# An antibody interface on ribosomal protein eL8

The surface this antibody Fv covers is a loop flanked by helices, with nonpolar side chains lying among polar and charged ones. It belongs to a ribosomal protein eL8/eL30/eS12/Gadd45 domain-containing protein from Lactobacillales.

Target sequence: MVIDQTQKLMNLIGLAMRAGKIITGEELVLKALIAGKLKLVFIASDAGSATTKKLNDKTTYYHVPIHDQLSTEQLTKAIGRPRKIIGINDAGFAKGMVKLM

Starting design: VH: QVQLVESGGGVVRPGRSLRLSCAASGFDFGLYGMNWVRQAPGKGLEWVAYISPSGRDIYYRDSVKGRFTISRDDSKNTLYLQMNSLRTEDTAVYYCARLQVFWRGDGSYIRFLAVWGLGTTVTVSS VL: DIVMTQSPLSLSVTPGEPASISCRSSQSLLDSRGKNLLDWYLQKPGHSPQLLIYLASNRASGVPDRFSGSGSGTEYTLKISRVEAEDVGVYYCMQGYDYTLTFGQGTKLEIK

Folding the sequences together gives this model.
């Protein structure tokens, strides 16, 4: 179950990336989060503590779920570029991803 | 604006059933875990039940296990609490509350109740 | 179940003076990431509860900076630096460590 669910989650993130429904990078994700455009945030499990605190604080303040169980390597594999932080701006994709958690 | 509105409360005799509803608006309901919390007259807050966003994880306080069923219909943005075999000690205002969730690295969740409904009153008396 | 114990259960404060409320848990609320899974709620008379402080020390949106939270492990404190009339109500701590959420008994704050 867990292994199957993780790979399905990564595949769905990849699909969302190809569909143009993902925002990547700390600055752009924070901007979109503050603007109310994000439905779900991923932060790499190995992201730095200051970055993790900032994202946890902001997602809590703006009422957006955050996921921290994928490594930088797994996020990079899912979206095809190295990123520690991504935001999902599509409700349909976000709901599908949450079901795999 | 984010809103939770409960309904379905009323006055019933012990042993009867009630179904509470909580209508959600202003947010993507399917992304959030949901809770019922109750407050007996003049008493403190008491957690009743939880359902995860996927519906896979469901938990109840011991005193309601086997009598109450929490459920959700994401197509209607509605949370439910089916309350069977009601007792006088179930008399309370019932709130629904939305969980803010962080997924921890060990697979567990960080949970606090960021959004609360208005409450609906259930009175169980003979 | 994790037992949450508040002290005091009632507090009468002169406007402008500080107030302090303690909450103790029957086990540590510190998670594997170093987060203290303790929240504070305020229920004003006639209203639903509202989130005040989350994760021990973070103020919720719209909460004045005269409110602060601190503590770790099993001991937590909510402080109001200068109590105002709108602060009356019942304060609850809650643990979010276990799926079976539990509240403290509540602390009623009154203006004298």

All structures and binding effects here are model predictions, so experiments might show something different.

Binder residues carry H: for the heavy chain or L: for the light chain, and target residues have no prefix. Numbering is sequential along each chain. Each mutant is built on and compared with the working design, the best one so far.

## The heavy-chain loops

What does H:R98K + H:F112L do near the base of CDR-H3?

Result: The predicted effect is negative. In the starting design, H:R98 hydrogen-bonds to target H63 and H:F112 rests against T60. The mutant cannot be placed reliably on the target. Lysine may lack arginine's reach, or leucine may cover less surface than the ring.

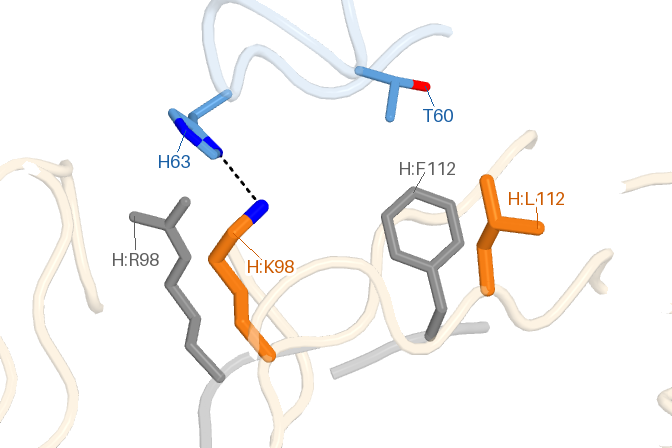
H:R98K + H:F112L near target T60 and H63, with old side chains in gray, new ones in orange and target residues in blue. Here and below, any dashes link polar atoms that lie close in one sampled model; a bond that most other predictions lack is treated as absent in the text.

How does H:D28N + H:P53E, in CDR-H1 and CDR-H2, fare?

Result: This mutant is expected to be a weaker binder. H:D28 forms a salt bridge with K39, and H:P53 lies against V98. The new binding geometry is uncertain, but either neutralizing the aspartate or putting a charge beside valine could be costly.

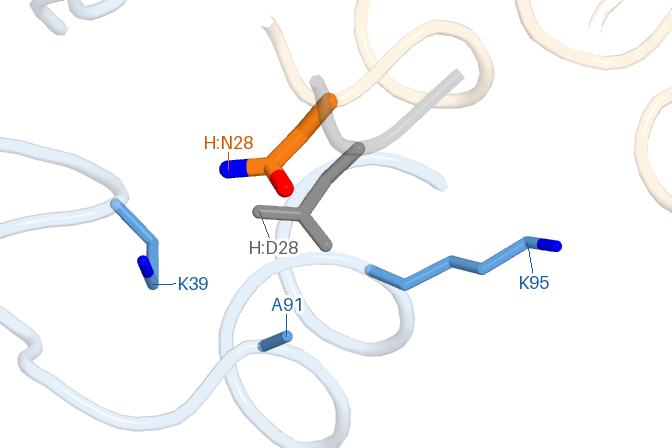
H:D28N with target K39, A91 and K95.

What if CDR-H3 takes on a ring through H:G107F?

Result: Weaker binding is predicted, so the starting sequence remains the working design. The glycine has no lasting target contact, and the mutant has no dependable modelled position. Contacts cannot explain this, though the loop may need glycine's flexibility or small size.

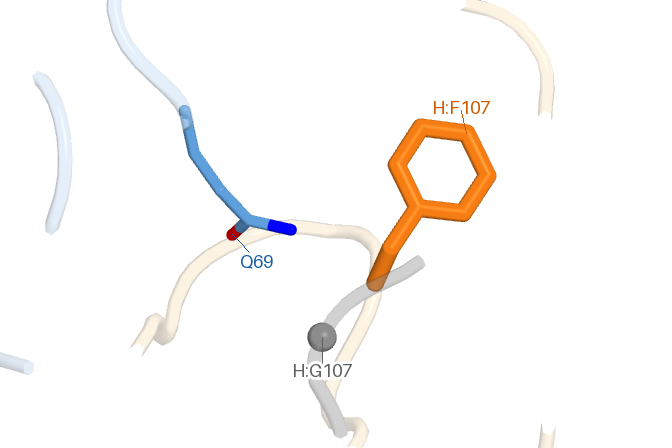
H:G107F beside target Q69.

## The patch around P65 and V98

What follows from H:Y32F + H:V101G?

Result: The predicted effect is large and positive, and this becomes the working design. H:Y32 hydrogen-bonds to the backbone of target H63 and touches P65, whereas phenylalanine lies against H63, V64 and P65. H:V101 only grazes P65 and I66, and glycine makes no persistent contact.

Elsewhere, H:R98 settles against target H63, H:F102 against P65 and H:I110 against D68, while H:W103 loses its packing with M101. Removing the hydroxyl may seat the ring better, and glycine may let CDR-H3 rearrange, but their contributions cannot be separated.

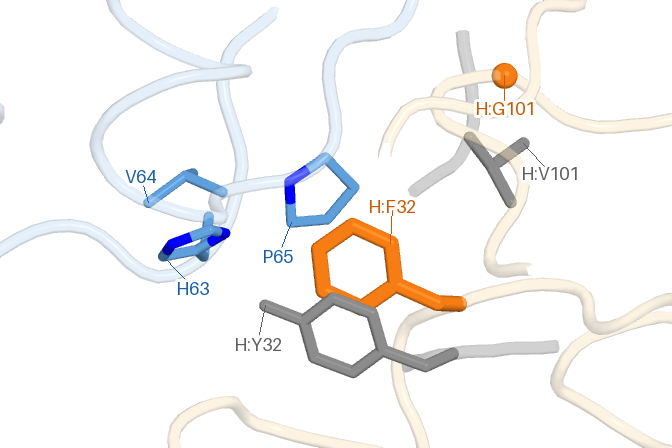
H:Y32F + H:V101G with target H63, V64 and P65.

How does CDR-H3 respond to H:F102V + H:A114S?

Result: A much weaker binder is expected. H:F102 spans L40, P65, I66, V98 and M101, while valine reaches only M101. H:I110 also leaves D68. Position H:114 skims T60 with either side chain, so the lost ring is the likelier cause, although it is not tested alone.

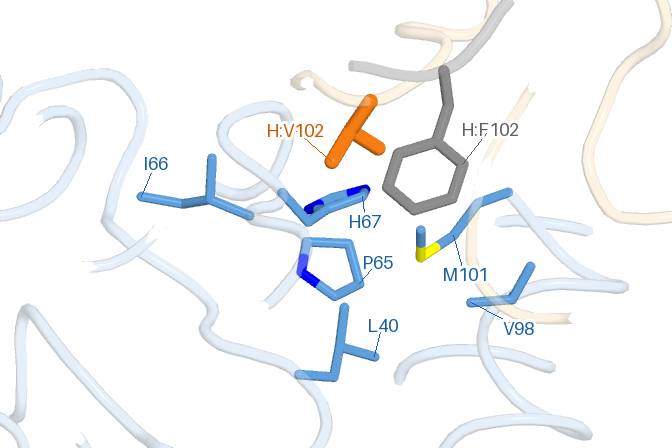
H:F102V among target L40, P65, I66, H67, V98 and M101.

Does exchanging isomers in CDR-H1, with H:L31I, matter?

Result: The predicted effect is negative. Leucine touches K39, P65, A94, K95 and V98. Isoleucine keeps only P65 and V98, and the salt bridge between H:D28 and K39 disappears. Both side chains are hydrophobic, so branching nearer the backbone probably spoils the fit.

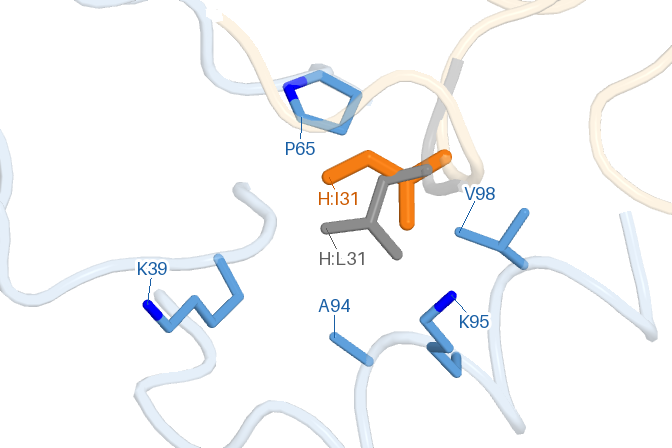
H:L31I with target K39, P65, A94, K95 and V98.

## CDR-H3 and the neighbouring CDR-H1

What happens with H:Q100H + H:R104E?

Result: Binding is predicted to be much weaker. H:Q100 touches T60 and hydrogen-bonds to the V64 backbone, while H:R104 rests on M101 and bonds to its backbone. No trustworthy arrangement emerges for the mutant. Because M101 ends the target chain, glutamate might be repelled by the terminal carboxylate.

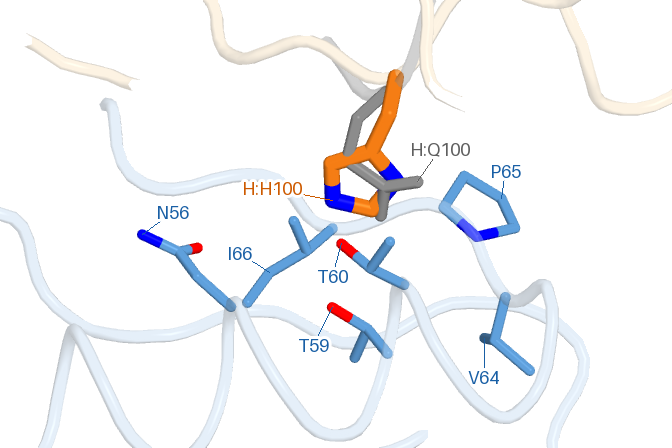
H:Q100H near target T59, T60, V64 and I66.

And what of H:D106S on its own?

Result: This is expected to be a stronger binder and becomes the working design. Aspartate just brushes target V2, and serine has no regular partner. The contacts leave the gain unexplained.

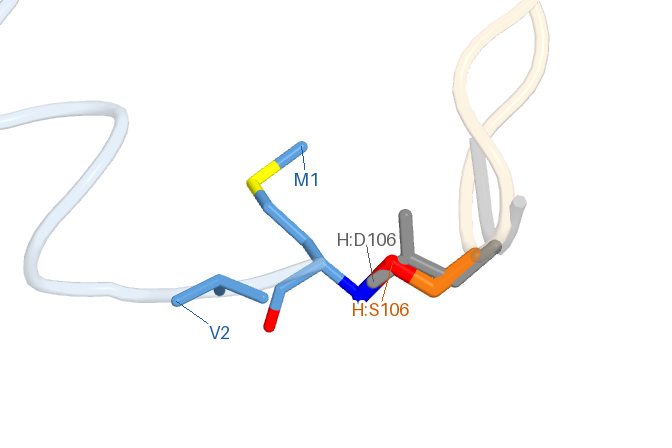
H:D106S beside target M1 and V2.

What do the tyrosines of H:F32Y + H:I110Y bring?

Result: The predicted effect is strongly negative. H:Y32 keeps P65 but trades packing on target H63 and V64 for hydrogen bonds to their backbone. H:Y110 loses isoleucine's contact with D68. Either replacement could be responsible, and added hydrogen bonds evidently do not guarantee a gain.

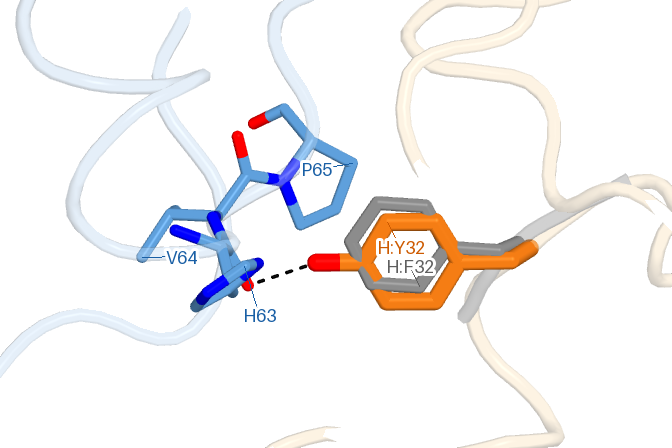
H:F32Y with target H63, V64 and P65.

How does the pairing H:Q100H + H:W103L turn out?

Result: The predicted effect is positive, and both replacements enter the working design. Histidine gives up glutamine's bond to V64, but hydrogen-bonds to T59 and T60 and fits against both threonines and I66. H:W103 only grazes M101 by now, and leucine has no sustained contact.

A compact polar ring plausibly suits threonine's mix of hydroxyl and methyl groups. This also casts suspicion on H:R104E in the earlier pairing, though neither mutant isolates the histidine.

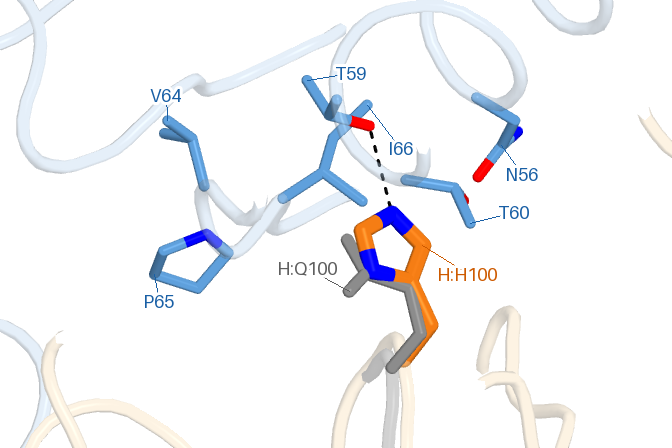
H:Q100H among target N56, T59, T60, V64, P65 and I66.

## Where CDR-H3 meets the light chain

What comes of H:L99P + L:K35I?

Result: The mutant is expected to be a far weaker binder. Neither side chain at H:99 holds the target. In CDR-L1, isoleucine loses lysine's faint touch on S45 and T52, and elsewhere H:I110 parts from D68. So little direct contact changes that an indirect cause, perhaps proline distorting CDR-H3, seems plausible.

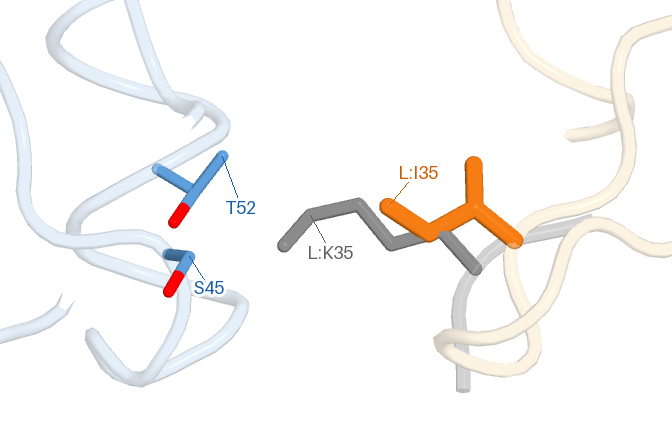
L:K35I near target S45 and T52.

What does a larger side chain do in H:A114Y?

Result: The predicted effect is about neutral, and the working design keeps alanine. Where alanine scarcely reaches T60, tyrosine lies against target T60 and H63. H:F112 also gains contact with T60, but L:R33 loses S45, so the changes may offset each other.

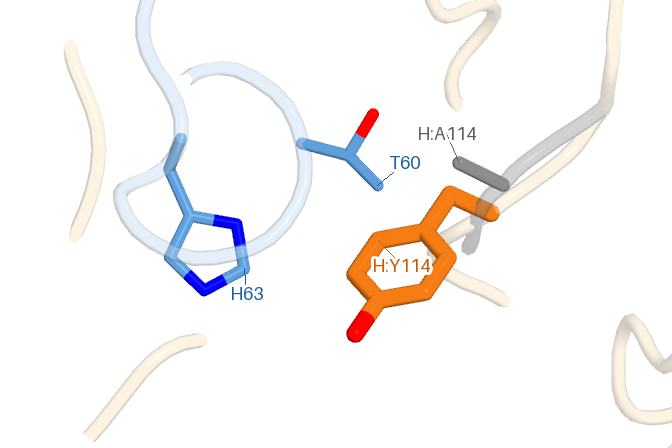
H:A114Y with target T60 and H63.

How does the interface take H:H100R + L:R33N?

Result: A large negative effect is predicted. H:R100 keeps the hydrogen bonds to the threonines and adds one to N56, but no longer packs against T59. L:N33 still touches S45 but lacks arginine's salt bridge to D68. H:R111 pairs with D68 instead, while H:I110 leaves it and the H:S108 backbone loses its bond to Q69. This suggests an unfavorable shift of CDR-H3.

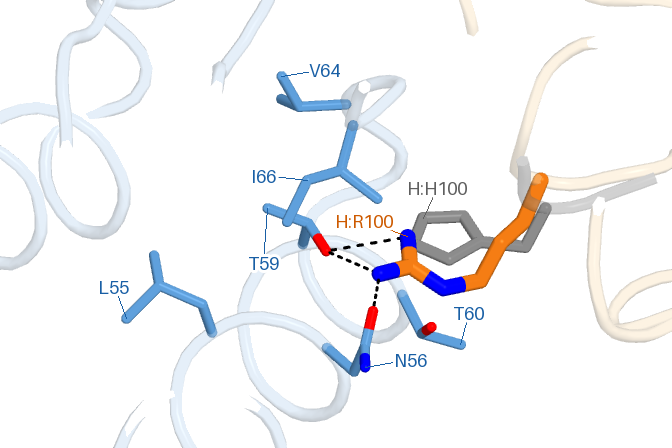
H:H100R with target N56, T59, T60 and I66.

What is the effect of H:F112S + L:R59K?

Result: A weaker binder is expected. Serine loses the ring's glancing contacts with N56 and T60. In CDR-L2, the backbone bond from L:R59 to K53 disappears, and lysine merely brushes D57. H:Y109 moves from Q69 to T52 and D68, while H:S108 releases Q69 and H:I110 releases D68. The phenylalanine may help brace the loop.

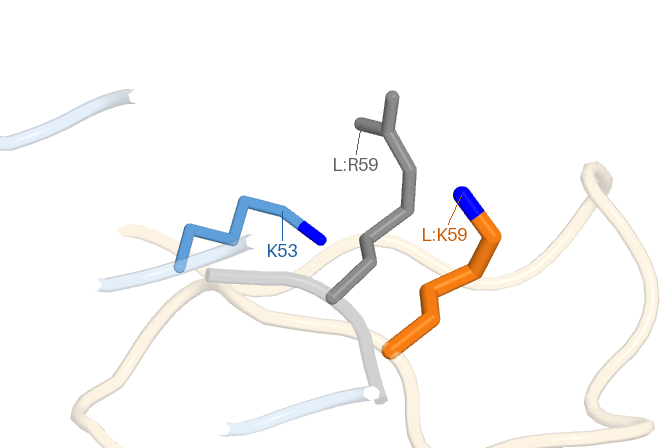
L:R59K beside target K53.

Where does H:F112P + L:S61G lead?

Result: The predicted effect is strongly negative. The marginal contacts of H:F112 with N56 and T60, and of L:S61 with Y61, vanish. Again H:R111 pairs with D68 as H:S108 and H:I110 lose their partners. Proline restricts a backbone and glycine loosens it, so either could alter loop shape.

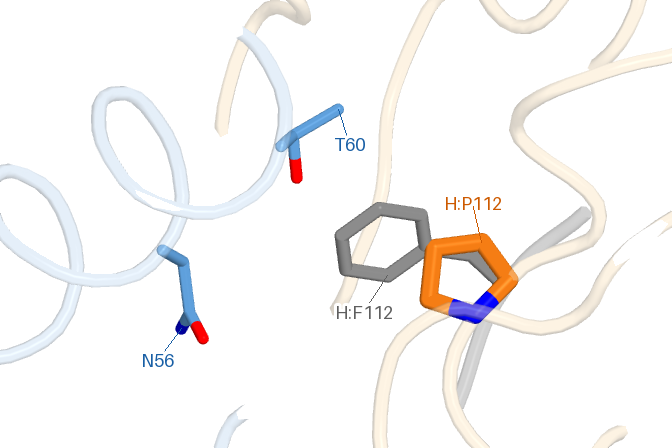
H:F112P near target N56 and T60.

## The whole interface

The best design carries H:Y32F + H:Q100H + H:V101G + H:W103L + H:D106S and is expected to be a much stronger binder than the start.

Final sequence: VH: QVQLVESGGGVVRPGRSLRLSCAASGFDFGLFGMNWVRQAPGKGLEWVAYISPSGRDIYYRDSVKGRFTISRDDSKNTLYLQMNSLRTEDTAVYYCARLHGFLRGSGSYIRFLAVWGLGTTVTVSS VL: DIVMTQSPLSLSVTPGEPASISCRSSQSLLDSRGKNLLDWYLQKPGHSPQLLIYLASNRASGVPDRFSGSGSGTEYTLKISRVEAEDVGVYYCMQGYDYTLTFGQGTKLEIK

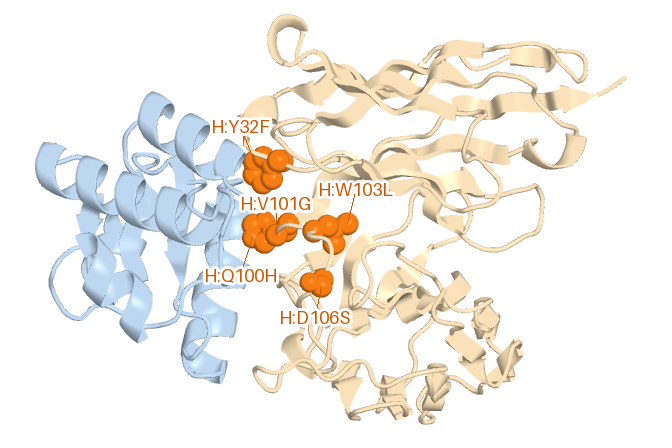
The final complex, with the target in pale blue, the binder in pale orange and side chains that differ from the start as orange spheres.

The predictions favor nonpolar coverage of the patch around P65 and V98, with leucine at H:31 and phenylalanines at H:32 and H:102. Around it, they favor matched polar partners: H:H100 for T59 and T60, H:R98 for target H63, H:D28 for K39 and L:R33 for D68.

The shape of CDR-H3 appears to matter too. The favored loop has glycine at H:101 and H:107, serine at H:106, and H:I110 against D68, a contact whose loss repeatedly accompanies weaker predicted binding.

The predictions argue against isoleucine at H:31 and phenylalanine at H:107. Less certainly, since the evidence comes from paired replacements, they discourage shrinking H:F102, removing the salt-bridging charges, reversing the charge of H:R104, and placing proline at H:99 or H:112.